Side-chain swaps in a nanobody against a Klosneuvirinae Fe2OG dioxygenase domain-containing protein

Target sequence: MADEDKKTYVLSEGVSSIVVYDKLPNDIRVDDATFEKLWNLHPENFGQIKILGKIVNTPRWQQSYGKAYNFSRMIHDALPIPEGYVEKLLKWVRNHSKKDYSQVLINWYLDGQHNIGWHSDDETDLVKNSDIYSFSFGESRDFIVKSKAKDFKKTFIATNNSLLIMCGEMQKYYTHSVPKRAKCNGRRINITFRLFK

Starting nanobody, numbered sequentially along the chain: QVQLQESGGGLVQAGGSLRLSCAASAALDDLLYTGWYRQAPGKERAAAAAAMGDETVFAADSVKGRFTISRDNAKNTVYLQMNSLKPEDTAVYYCAAARYSGGGEEYWGQGTQVTVSS

All structures and changes in binding described here were predicted by computer, and none was measured in the lab.

1. The first swap, p.Gly102Ile in CDR3, was strongly disfavored by the calculation relative to the starting design, which remained the reference. The glycine's backbone had hydrogen-bonded to the target's Asp122. The variant had no reliable pose, but a bulky, branched side chain may have restricted a loop that needed glycine's flexibility.

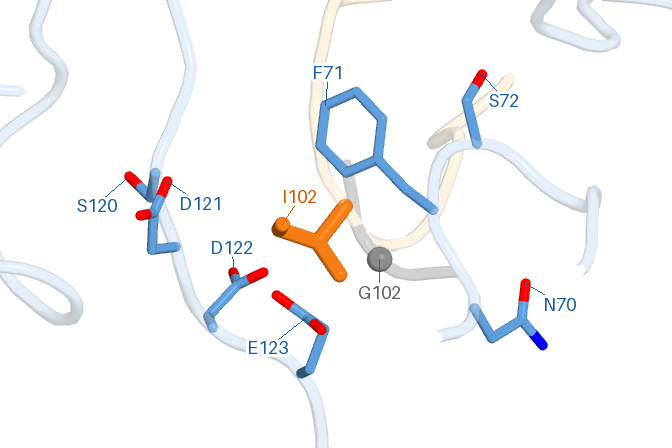
The site of p.Gly102Ile, with the old residue in gray, the new one in orange and target residues, including Ser72 and Asp122, in blue. Throughout, dashed lines are the polar contacts of just the one model drawn; a bond that most other predictions lack is treated as absent in the text.

2. Combining p.Leu32Arg in CDR1 with p.Glu106Asp in CDR3 was heavily disfavored. Leu32 had rested on the target's Gly117, while Glu106 had contacted target Leu52 and formed a salt bridge with Arg73. The variant could not be placed with confidence. Either the added charge or the shorter acid could have been responsible.

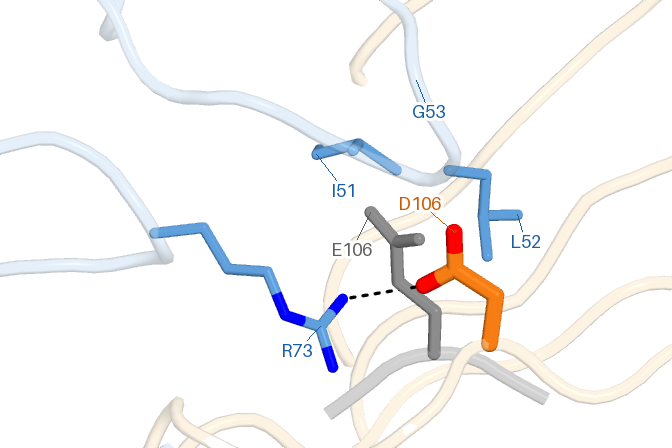
The p.Glu106Asp swap beside target Leu52 and Arg73.

3. The calculation favored p.Ser101Met in CDR3, and this variant became the reference. Serine had hydrogen-bonded through its backbone to the target's Ser72. Methionine instead packed against target Ile49, Phe71, Ile116, Gly117 and His119, with a backbone hydrogen bond to Trp118. The binder's Tyr100 gave up its contact with Ile49. A long, flexible, nonpolar side chain probably suited this largely hydrophobic patch better than a small polar one.

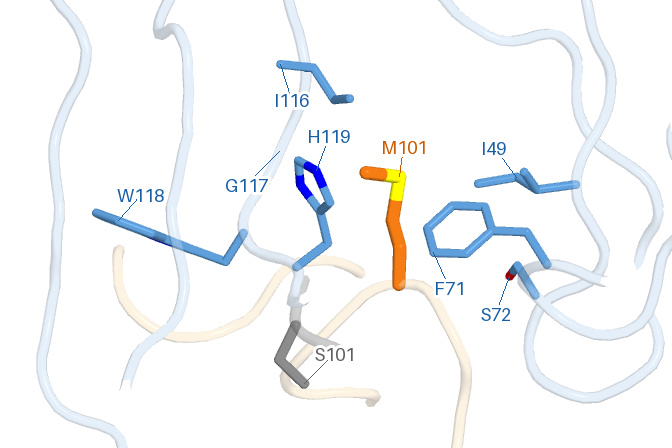
The p.Ser101Met swap among target Ile49, Phe71, Trp118 and His119, with the old binder laid onto the new pose.

4. In CDR1, p.Tyr33Lys was strongly disfavored. The tyrosine had lain against the target's Ile51 and Leu52, and no dependable pose emerged with lysine. Replacing a broad ring with a charged chain likely made a poor match for these greasy residues.

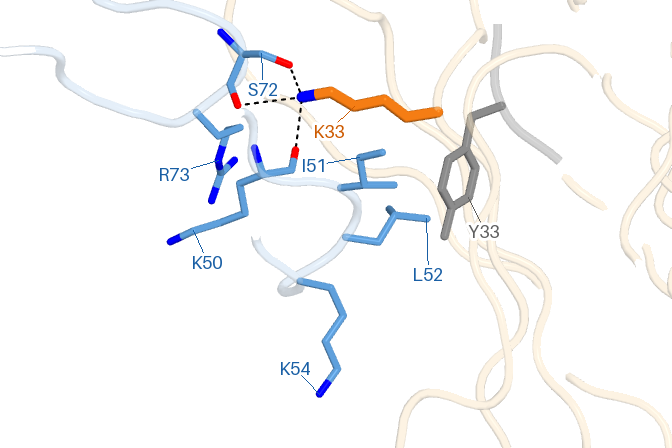
The p.Tyr33Lys swap near target Ile51 and Leu52.

5. Another CDR1 swap, p.Asp30Pro, was also disfavored by a wide margin. Aspartate had formed a salt bridge with the target's Lys146. Proline removes that charge and constrains the backbone, and either might have mattered, since the variant's placement was uncertain.

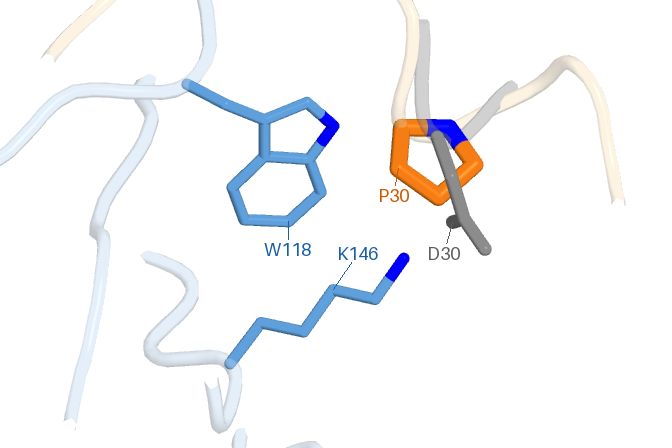
The p.Asp30Pro swap near target Trp118 and Lys146, with the variant laid onto the earlier design's pose.

6. Together, the CDR3 swaps p.Ala97Val and p.Gly103Glu were favored, and the new reference carried both alongside Met101. Before and after, position 97 only grazed the target's Leu52, and position 103 its Arg73, so direct contacts did not explain the gain. Elsewhere, binder Asp30 added a backbone hydrogen bond to target Lys146 and a salt bridge to Lys153, and binder Arg99 hydrogen-bonded to the backbone of target Lys148. The loops may have settled differently, but neither swap could be credited alone.

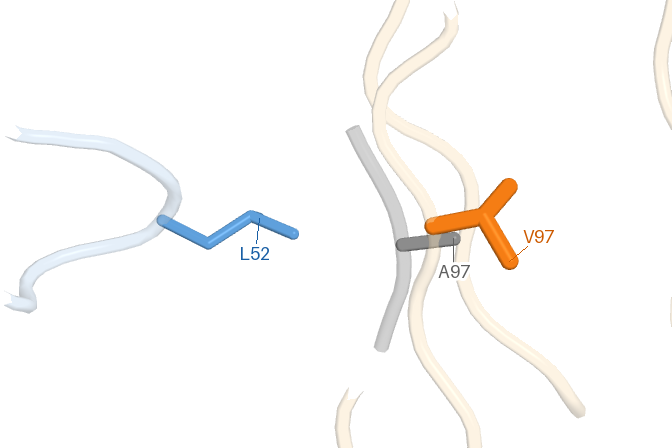
The p.Ala97Val swap beside target Leu52.

7. The calculation strongly disfavored p.Asp30Ala paired with p.Ala96Trp in CDR3. The nanobody adopted a different pose, in which Ala30 had lost the target's Lys146 and Lys153 and merely brushed Thr175. Trp96 packed against target Ile51 and Leu52, where alanine had hardly reached Leu52. That extra packing evidently did not make up for the other changes.

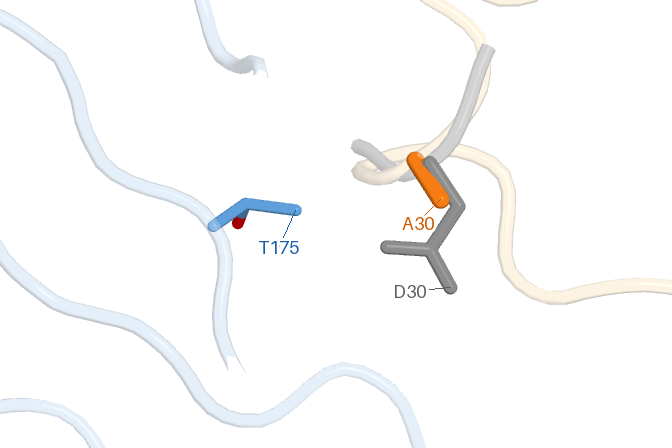
The p.Asp30Ala swap near target Thr175, with the old binder laid onto the new pose.

8. On its own, p.Asp30Asn was disfavored. Asparagine kept the backbone hydrogen bond to the target's Lys146 but lost the packing there and the salt bridges to Lys146 and Lys153. Because the two side chains are nearly the same size, this comparison suggested that the negative charge itself mattered.

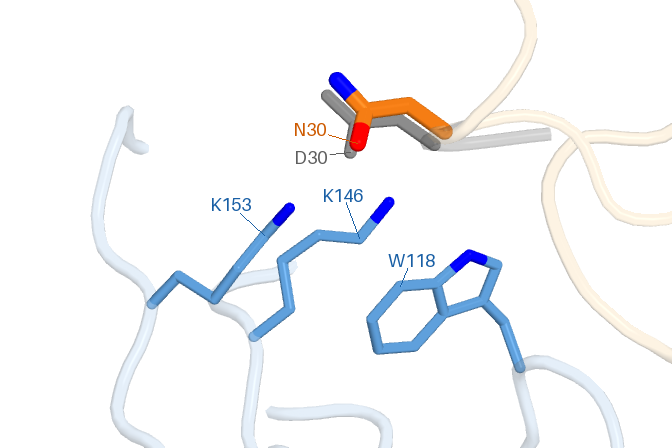
The p.Asp30Asn swap beside target Trp118, Lys146 and Lys153.

9. The neighboring CDR1 swaps p.Leu31Ile and p.Leu32Lys were heavily disfavored, and the variant had no trustworthy pose. Leu31 had only skimmed the target's Trp118, whereas Leu32 had sat against Ile51 and Gly117. Putting a charge into that nonpolar contact was a plausible cause, though the isoleucine could also have contributed.

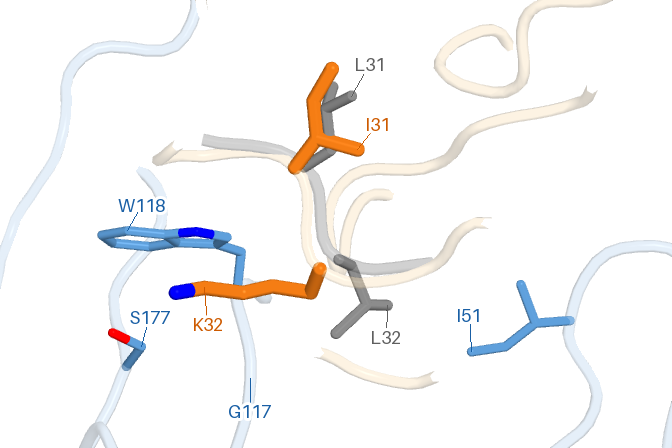
The p.Leu31Ile and p.Leu32Lys swaps near target Ile51, Gly117 and Trp118, with the variant laid onto the earlier design's pose.

10. A variant with p.Asp30Ser and p.Tyr33Phe was disfavored by the calculation. Serine still touched the target's Lys146, but the salt bridges and backbone hydrogen bond were gone. Phenylalanine preserved tyrosine's packing on target Ile51 and Leu52, although binder Tyr37 no longer packed against Leu52. The missing acid seemed the likelier cause, given the asparagine result.

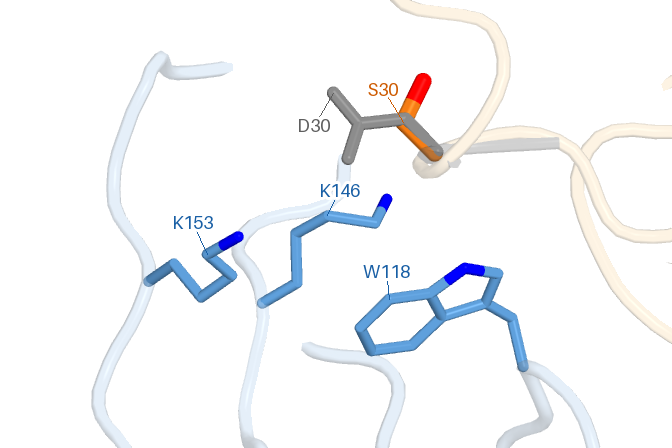
The p.Asp30Ser swap beside target Trp118, Lys146 and Lys153.

11. Introducing p.Leu32Tyr with p.Val97Leu was strongly disfavored. Tyr32 stayed on the target's Gly117 but lost Ile51, and Leu97, like valine, scarcely met Leu52. The hydrogen bonds and salt bridge that binder Asp30 and Arg99 had gained in variant 6 disappeared. One or both larger side chains may have nudged the loops out of place.

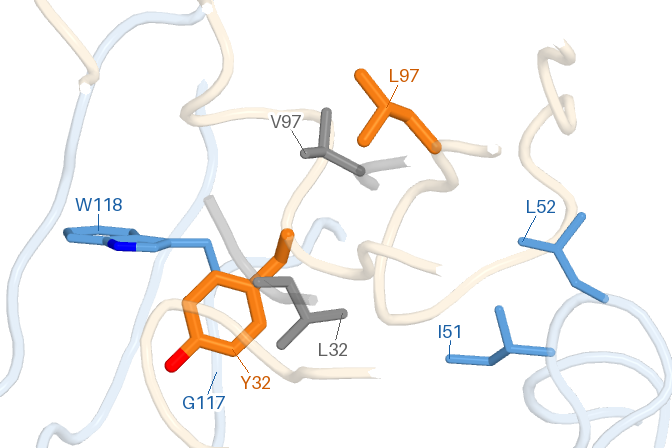
The p.Leu32Tyr and p.Val97Leu swaps near target Ile51, Leu52, Gly117 and Trp118.

12. The calculation was essentially indifferent to p.Tyr100Met in CDR3, so the reference kept its tyrosine. That residue packed against the target's Trp118, Lys148 and Thr175. Methionine held these contacts and also reached His119 and Ser120. The site apparently did not require an aromatic ring, and the added contacts brought no predicted benefit.

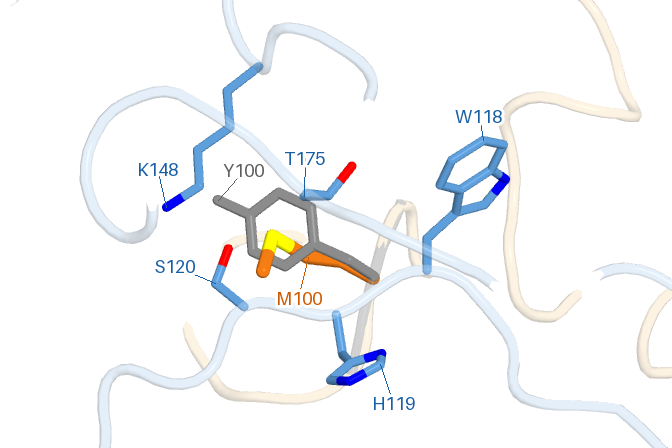
The p.Tyr100Met swap among target Trp118, His119, Ser120, Lys148 and Thr175.

13. Shrinking a CDR1 residue with p.Tyr33Val was disfavored. Valine still met the target's Ile51 and Leu52, but binder Met52 lost its packing on Ile51, and binder Trp108 its packing on Leu52. A nonpolar side chain seemed better tolerated here than lysine had been, yet the ring's bulk probably helped the surrounding residues fit.

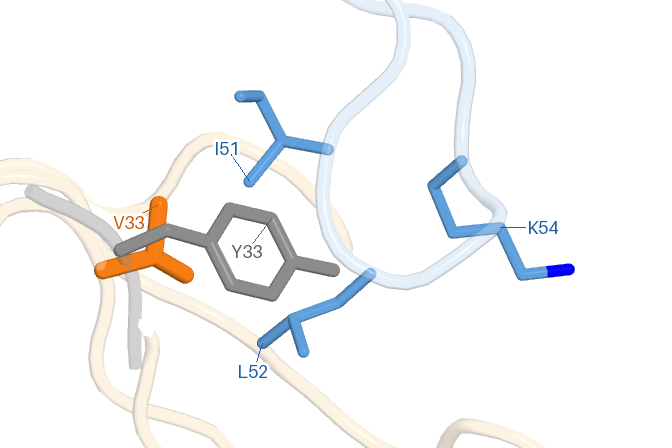
The p.Tyr33Val swap beside target Ile51, Leu52 and Lys54.

14. Pairing p.Leu32Trp with p.Glu55Asp in CDR2 was disfavored by a large margin. Leu32 had fitted against the target's Ile51 and Gly117, and Glu55 had formed a salt bridge with its Lys180. Tryptophan may have been too large or aspartate too short, but no reliable pose was available to tell.

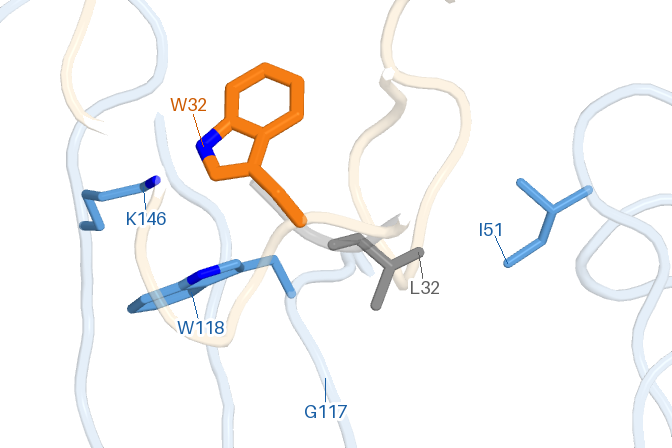
The p.Leu32Trp swap near target Ile51, Gly117 and Trp118, with the variant laid onto the earlier design's pose.

15. The calculation heavily disfavored p.Val57Met in CDR2. Valine had nestled against the target's Val56, whereas methionine found no consistent partner. Binder Asp54 also lost its salt bridge to target Lys180. The compact, branched valine may have both supplied a hydrophobic contact and held CDR2 in position.

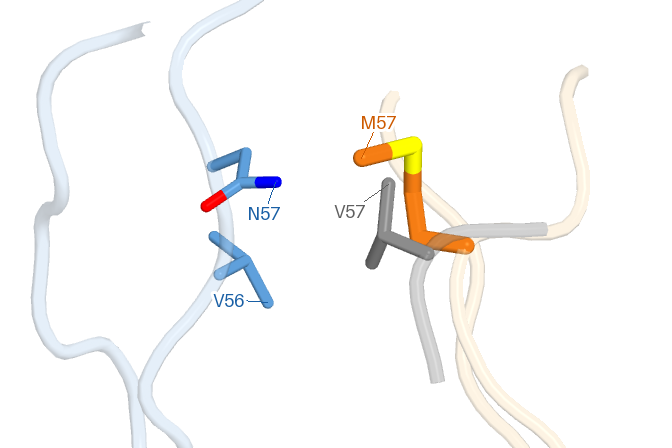
The p.Val57Met swap near target Val56 and Asn57.

16. The combination of p.Asp54Gly in CDR2 and p.Tyr100Val was strongly disfavored. Glycine gave up the salt bridge to the target's Lys180 and made no lasting contact. Valine retained target Trp118 but lost Lys148 and Thr175, which tyrosine and methionine had both reached. Both swaps removed interactions, so their shares of the loss could not be separated.

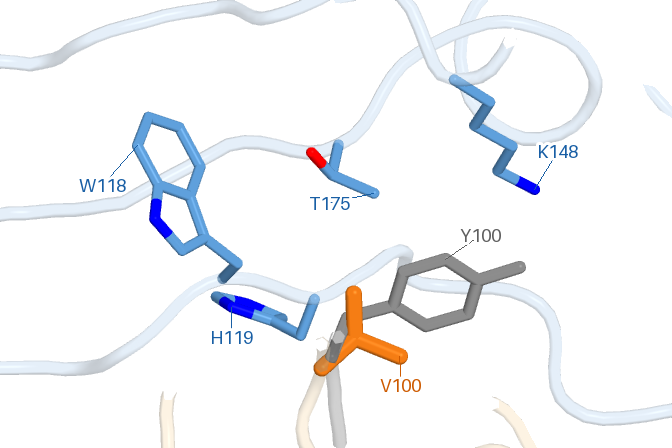
The p.Tyr100Val swap near target Trp118, Lys148 and Thr175.

17. With p.Leu31Tyr and p.Tyr100Lys, the variant was sharply disfavored and could not be confidently positioned. Leu31 had made only glancing contact with the target's Trp118, while Tyr100 had packed against Trp118, Lys148 and Thr175. A positive charge near target Lys148 may have been repelled, though the added bulk at position 31 was another possible cause.

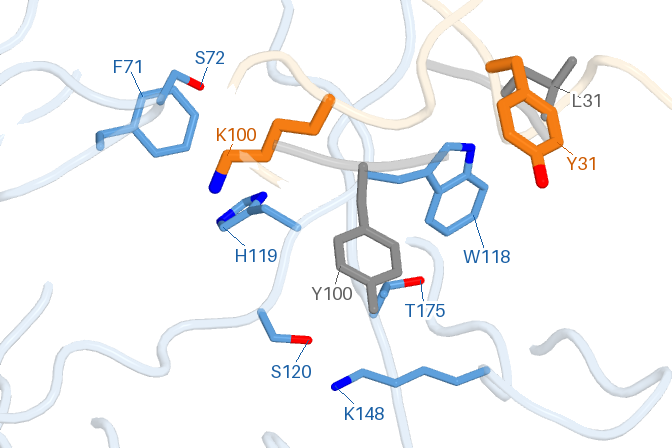
The p.Leu31Tyr and p.Tyr100Lys swaps near target Trp118, Lys148 and Thr175.

The best design overall was variant 6, carrying p.Ala97Val, p.Ser101Met and p.Gly103Glu. The calculation favored it strongly over the start and predicted its interface with confidence.

Final nanobody: QVQLQESGGGLVQAGGSLRLSCAASAALDDLLYTGWYRQAPGKERAAAAAAMGDETVFAADSVKGRFTISRDNAKNTVYLQMNSLKPEDTAVYYCAVARYMGEGEEYWGQGTQVTVSS

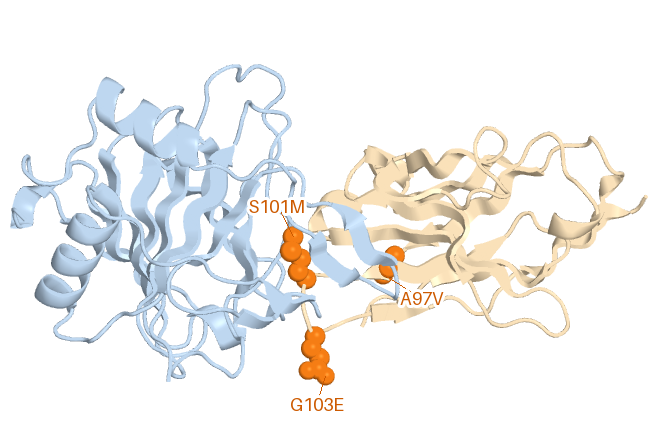
The final complex, with the target in pale blue, the binder in pale orange and side chains that differ from the start as orange spheres.

For this target, the predictions favored hydrophobic packing supported by well-placed acids. Binder position 101 did best with methionine against target Ile49, Phe71 and His119. Position 100 accepted tyrosine or methionine, both long enough to span target Trp118, Lys148 and Thr175. Around the target's Ile51 and Leu52, the preferred binder had Leu32 and a large ring at 33, backed by Met52, Tyr37 and Trp108. Its compact Val57 met target Val56.

Among the acids, the evidence was clearest for binder Asp30, facing target Lys146 and Lys153. Binder Asp54 and Glu55 paired with target Lys180, and binder Glu106 with target Arg73, although these were only ever changed alongside other residues. Val97 and Glu103 were likewise supported only as a pair.

The predictions argued against removing the charge at binder position 30, putting lysine or valine at 33, lengthening 57 to methionine or replacing Gly102 with isoleucine. More tentatively, because the evidence came from paired swaps, they discouraged charged or aromatic residues at 32, short or positive ones at 100, and shortening or removing the other interface acids.